The target is a nucleotide triphosphate hydrolase from Jamesmcgillvirus.

Target sequence: MISLNHLNKKRLIGFHGPYGSGKDTLSTRLAGIINATVDRVAAPLYQMAAAIDPTFRPDMPHSAKNGYVLGNSALGTRRAFLEKAGTDFARDMINPDFWIILQDMRWKASMRSMIIADIRPKNEQDWLLRNGGILFHLKPGWDNQTNETGHRISSPLSIQNPEQEFEIPLVWNDIQGAMKIIQDRLGLS

Starting binder sequence: SEIIERMLRKTRKLLAKVQKELVKAQGELRAVREAFGNKVDEDDESGMTPEEKAAKAKADELKAKIITAKLDIAFFKNMIAIIKANQ

The two are predicted to dock like this:
Amino acid sequence: MISLNHLNKKRLIGFHGPYGSGKDTLSTRLAGIINATVDRVAAPLYQMAAAIDPTFRPDMPHSAKNGYVLGNSALGTRRAFLEKAGTDFARDMINPDFWIILQDMRWKASMRSMIIADIRPKNEQDWLLRNGGILFHLKPGWDNQTNETGHRISSPLSIQNPEQEFEIPLVWNDIQGAMKIIQDRLGLS
Amino acid sequence: SEIIERMLRKTRKLLAKVQKELVKAQGELRAVREAFGNKVDEDDESGMTPEEKAAKAKADELKAKIITAKLDIAFFKNMIAIIKANQ
């Protein structure tokens, strides 16, 4: 008996790129085309943070992270809070793959294609590739390296598997061009 | 799964440790206040003896530990809830 499940396999897709590269815009547009959900490995961390201070959001500006938790300097900055919860406690004291294990559970339970909007460290890249995902490395053609506060941009990941990972050159104000390249790589055009 | 159960066990153990540290710090602060009065809670150190200044420094350290412990407890309680929500 031929199973219809073989004909409509769900897709796993990730975006990696610097702050301000348009990851959220491209994720949202692609999700509409392929009927996917948009998720983030750090979504549960922000959910936990938001239960303490409702101003935490996954898409909050970098500058907002320099403010204090609940406006109280004794509680430290929002940035320090996220690092303590996400890295010091979760990754270092509980499990180095803590957030990825939770993401894997959400992926395995999903009936839909899923887009991971912000792949950052190597272990997230490794998880995506192990699960047959496609990773788009966004390469802006404009300089957005520092903001007024001098925040450093993280080193980009290297491509590990060129059959699953593709660089997407970004041209300022040309979302349609980026989307065409993405759809071509997915065989949608 | 076995990995999820291990994560929960570790998180609960860390929560219990911080709760014990909170109770200890609260007890130590109470003891400093019983010995030196509420003077240790005032910002103005003028007129304090060297012993009272040392007690205020200890009380300030304990207040910081208490605030940090309360935040850490909230972290671990939310972590347990998040792990369970994804089971």

All structures and binding effects described here come from computation, not from experiment.

The first mutant carries L71W, in the binder's second helix, where leucine rests against the target's I52, L75 and F81. It ranks worse, so the starting design remains the template. Tryptophan keeps those partners and adds target V69 and L70, but binder A74 loses target I52, and binder N78 loses its hydrogen bond to the backbone of target M48. The large ring may push the neighboring helical turns out of position.

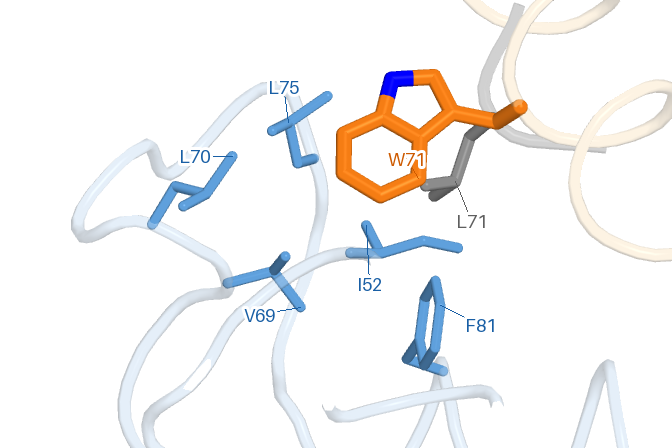
L71W beside target I52, V69, L70, L75 and F81, with the old side chain in gray, the new one in orange and target residues in blue. Here and below, any dashes link polar atoms that lie close in one sampled model; the text goes by what most predictions agree on, which may be fewer bonds.

One turn earlier, I67L replaces an isoleucine that touches target L75. The change is predicted to be tolerated, but is not kept. Leucine meets the same residue, and although some contacts elsewhere slip, either aliphatic shape seems to serve here.

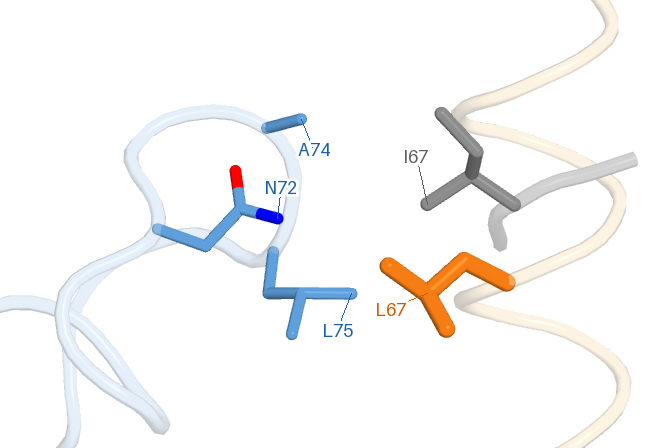
I67L with target N72, A74 and L75.

In the first helix, T11I alters a threonine lying against target I94. This is predicted to strengthen binding, and the mutant becomes the template. Isoleucine keeps the same partner, while binder L71 gains target V69 and binder I82 loses target P44. Replacing a hydroxyl with hydrocarbon probably suits the nonpolar side chain of I94.

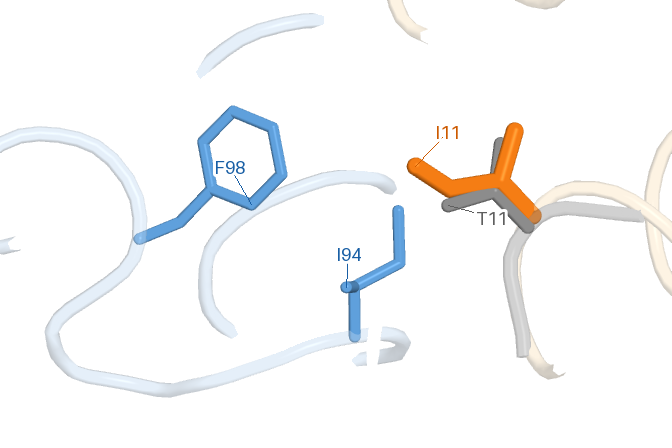
T11I with target I94 and F98.

K10E/N78W changes two residues that each touch a target residue and hydrogen-bond to its backbone: K10 with I94, and N78 with M48. The pair is expected to reduce affinity and is set aside. Glutamate only grazes target M93, and tryptophan stays against M48 without the hydrogen bond. Losing these bonds is a plausible cause, though the cost cannot be assigned to either change.

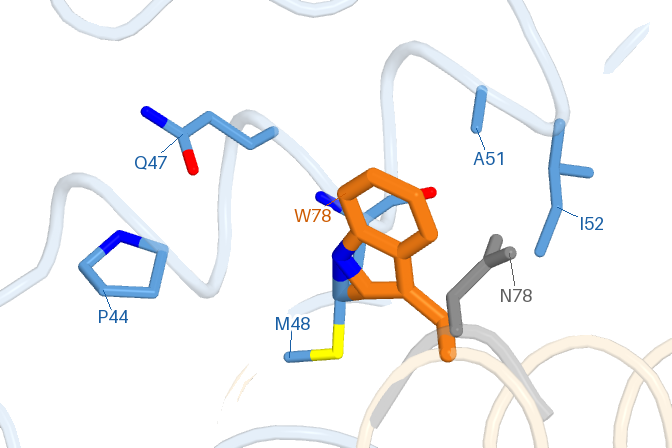
N78W with target P44, Q47, M48, A51 and I52.

A74Y/N78F puts aromatic rings in place of the alanine touching target I52 and the asparagine bonded to target M48. The mutant ranks worse than the template. Tyrosine contacts both target residues and makes its own bond to the M48 backbone, while phenylalanine meets target Q47 and M48. However, binder L71 loses target V69 and F81, and binder L14 loses target I94, suggesting that the added bulk disturbs the fit elsewhere.

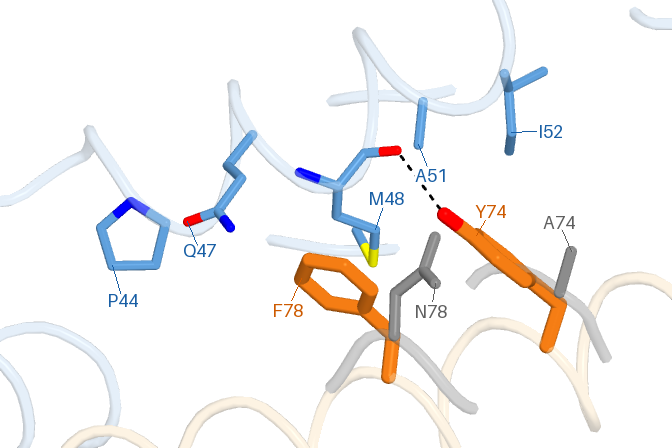
A74Y/N78F with target P44, Q47, M48, A51 and I52.

A74V makes a smaller addition to the same alanine beside target I52. Predicted binding is essentially unchanged, and the template stays. Valine still touches only I52, while binder L71 loses some packing and binder N78 its hydrogen bond. The extra methyl groups apparently offer no net benefit.

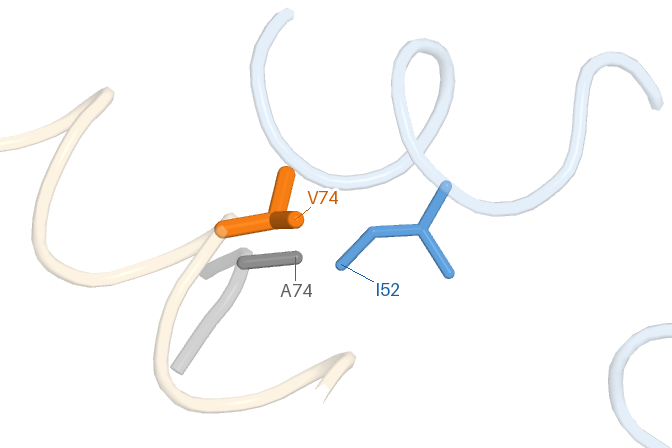
A74V with target I52.

Back in the first helix, M7R replaces a methionine nestled among target I94, N95, F98 and I101. The change is predicted to be severely damaging, so methionine stays. No reliable bound arrangement emerges, leaving the arginine's contacts unknown. A likely explanation is the cost of burying a charge in a mostly hydrophobic patch.

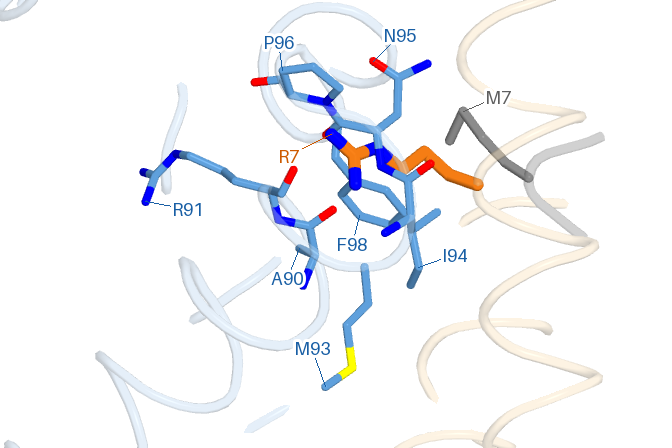
M7R laid onto the earlier design's pose, with target A90, R91, M93, I94, N95, P96 and F98.

I11M revisits the isoleucine next to target I94. It ranks about level with the template, which keeps isoleucine. Methionine reaches target F98 as well as I94, but gains elsewhere come with losses, including those of binder F75 with target L45 and I52. Hydrophobic character may matter more than exact shape at position 11.

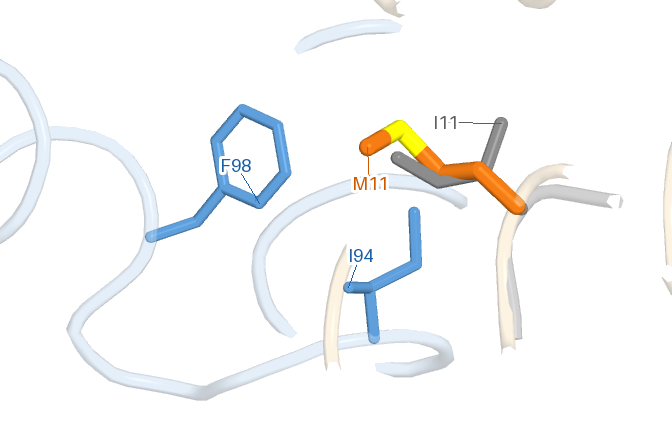
I11M with target I94 and F98.

I4L/N78R changes the isoleucine against target M105 along with the asparagine bonded to target M48. The combination is predicted to be tolerated and is not carried forward. Leucine keeps M105, and arginine lies along target M48 and A51 without the backbone bond. That bond therefore seems dispensable, at least in this pairing.

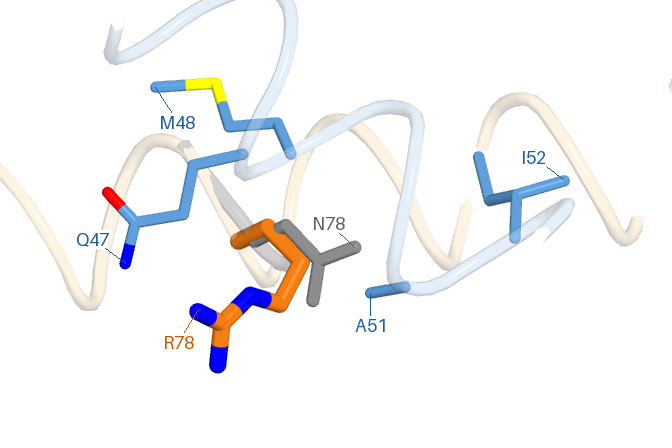
N78R with target Q47, M48, A51 and I52.

In I67L/L71V, the outgoing isoleucine touches target L75, and the outgoing leucine touches target I52, V69, L75 and F81. Together the changes are expected to enhance affinity, and both enter the template. Binder L67 still meets L75, and V71 retains all of its predecessor's partners except V69. Because I67L alone is neutral in the starting design and tryptophan at 71 ranks worse, a smaller residue at 71 may let the helix sit more comfortably. L71V is never tested alone, however, so the benefit may need both.

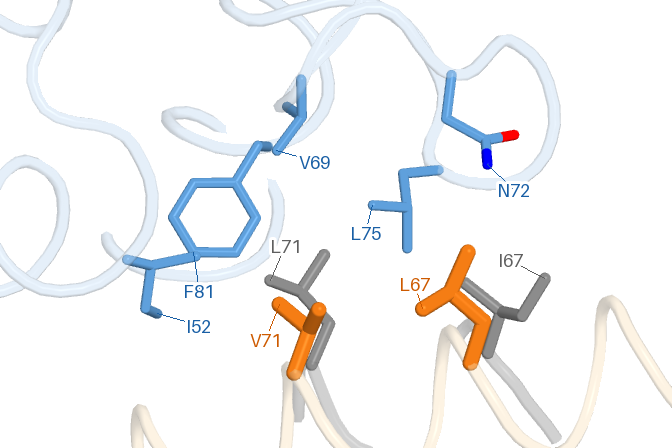
I67L/L71V with target I52, V69, N72, L75 and F81.

M79Y replaces a second-helix methionine surrounded by target M48, A90, I94 and F98. It is predicted to weaken binding and is dropped. Tyrosine keeps those neighbors, adds target F89 and W99, and hydrogen-bonds to the backbone of target A85, while binder L14 loses I94. The richer local contacts do not explain the result; perhaps a rigid ring fits this pocket less easily than a flexible chain.

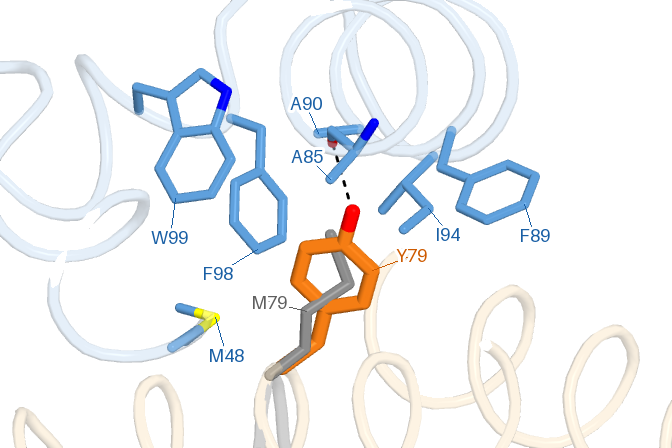
M79Y with target M48, A85, F89, A90, I94, F98 and W99.

D72Q exchanges an aspartate that forms a salt bridge with target K84 and leans on target F89. This mutant ranks worse, and aspartate is retained. Glutamine preserves the F89 contact but not the salt bridge. With no other contacts changing, the missing charge pair is the likely reason.

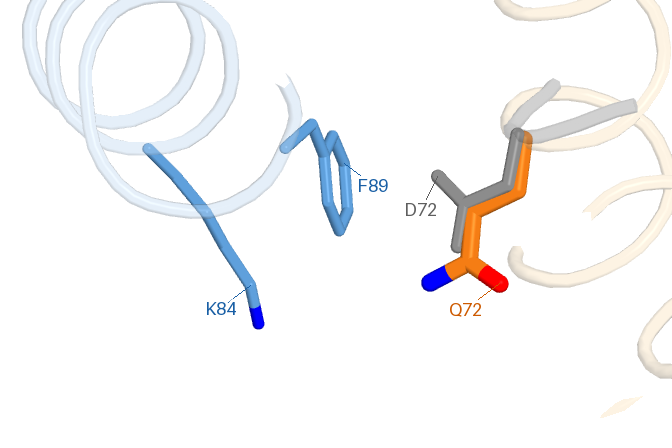
D72Q with target K84 and F89.

K10L/M79F alters the lysine bonded to the backbone of target I94 and the methionine among target M48, A90, I94 and F98. A large drop in affinity is expected, and neither change is kept. Leucine touches I94 without the hydrogen bond. Phenylalanine gains target A85, F89 and W99 but loses I94, and binder M7 parts from target N95 and I101. The result echoes the earlier mutants that remove K10 or put a ring at 79, so either change or both could be responsible.

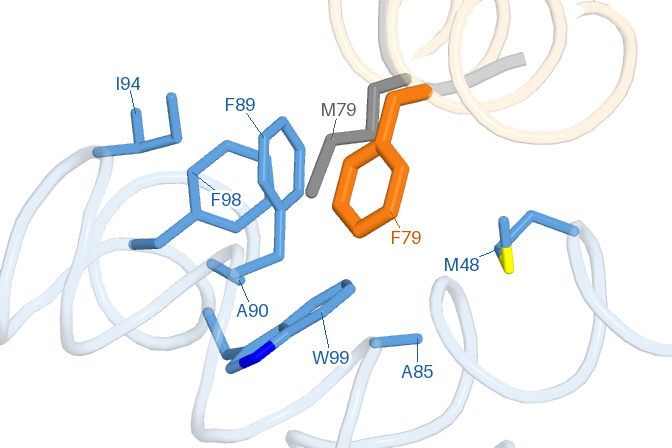
M79F with target M48, A85, F89, A90, I94, F98 and W99.

F36H/F76L replaces two phenylalanines: F36 has no consistent contact with the target, whereas F76 lies against target F89. The ranking hardly moves, and the template is unchanged. Histidine likewise finds no steady partner, and leucine maintains the F89 contact, suggesting that position 76 does not require an aromatic ring.

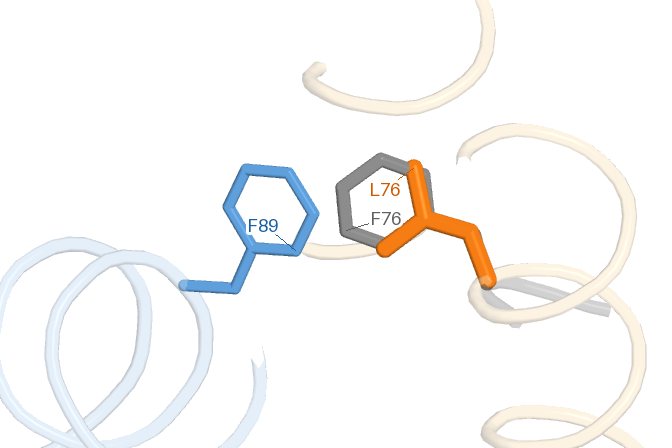
F76L with target F89.

Near the end of the second helix, I82Y replaces an isoleucine touching target Q47 and M48. The change is predicted to be advantageous and joins the template. Tyrosine keeps both partners, extends to target P44 and L102, and hydrogen-bonds to target R106, although binder N86 loses target M105. The ring probably helps by covering more nonpolar surface while presenting its hydroxyl to a polar partner.

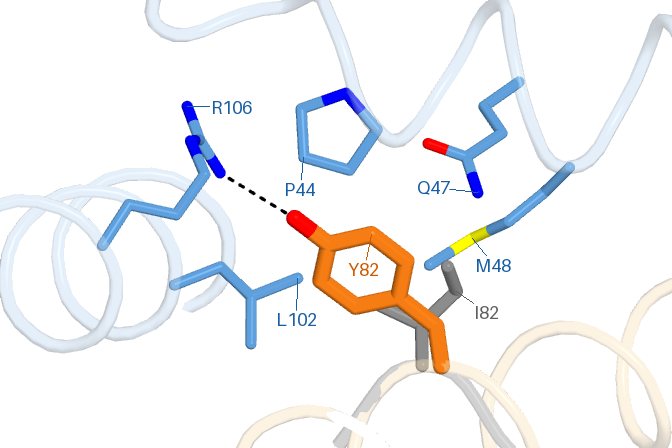
I82Y with target P44, Q47, M48, L102 and R106.

The best design overall is thus T11I/I67L/L71V/I82Y. It ranks far better than the starting binder, and its interface is predicted with confidence.

Final binder sequence: SEIIERMLRKIRKLLAKVQKELVKAQGELRAVREAFGNKVDEDDESGMTPEEKAAKAKADELKAKILTAKVDIAFFKNMIAYIKANQ

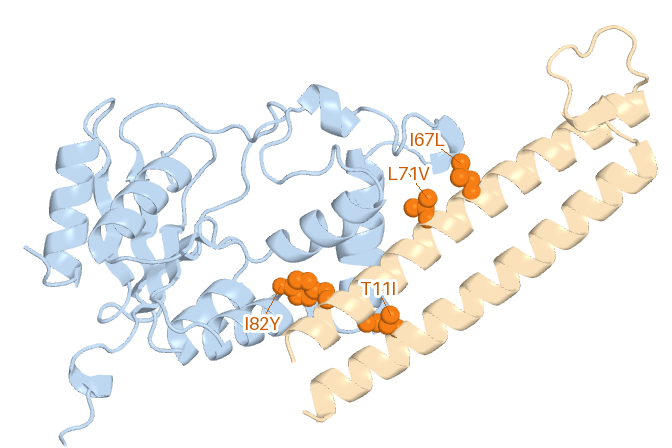
The whole final complex, with the target in pale blue, the binder in pale orange and the side chains that differ from the start as orange spheres.

Against this target, the predictions favor a largely hydrophobic face spread over two helices, supported by a few polar links. On the binder's first helix, M7, a nonpolar residue at 11 (isoleucine or methionine) and L14 gather around target I94, whose backbone bonds to binder K10. On the second, the favored arrangement pairs L67 with a compact V71 near target L75, keeps F75 against target F81 and its neighbors, and places a flexible M79 between target M48 and F98. It also includes an acidic residue at 72 for target K84 and a tyrosine at 82 reaching target R106. Binder positions 4, 74 and 76 appear to accept modest aliphatic alternatives.

The predictions disfavor arginine at binder position 7, tryptophan at 71, an aromatic ring at 79 and loss of the charge at 72. Removing K10 or placing rings at 74 and 78 also looks unfavorable, though that evidence comes only from paired changes. Added bulk is favored at 82, but elsewhere a larger side chain often gains local contacts without improving predicted binding.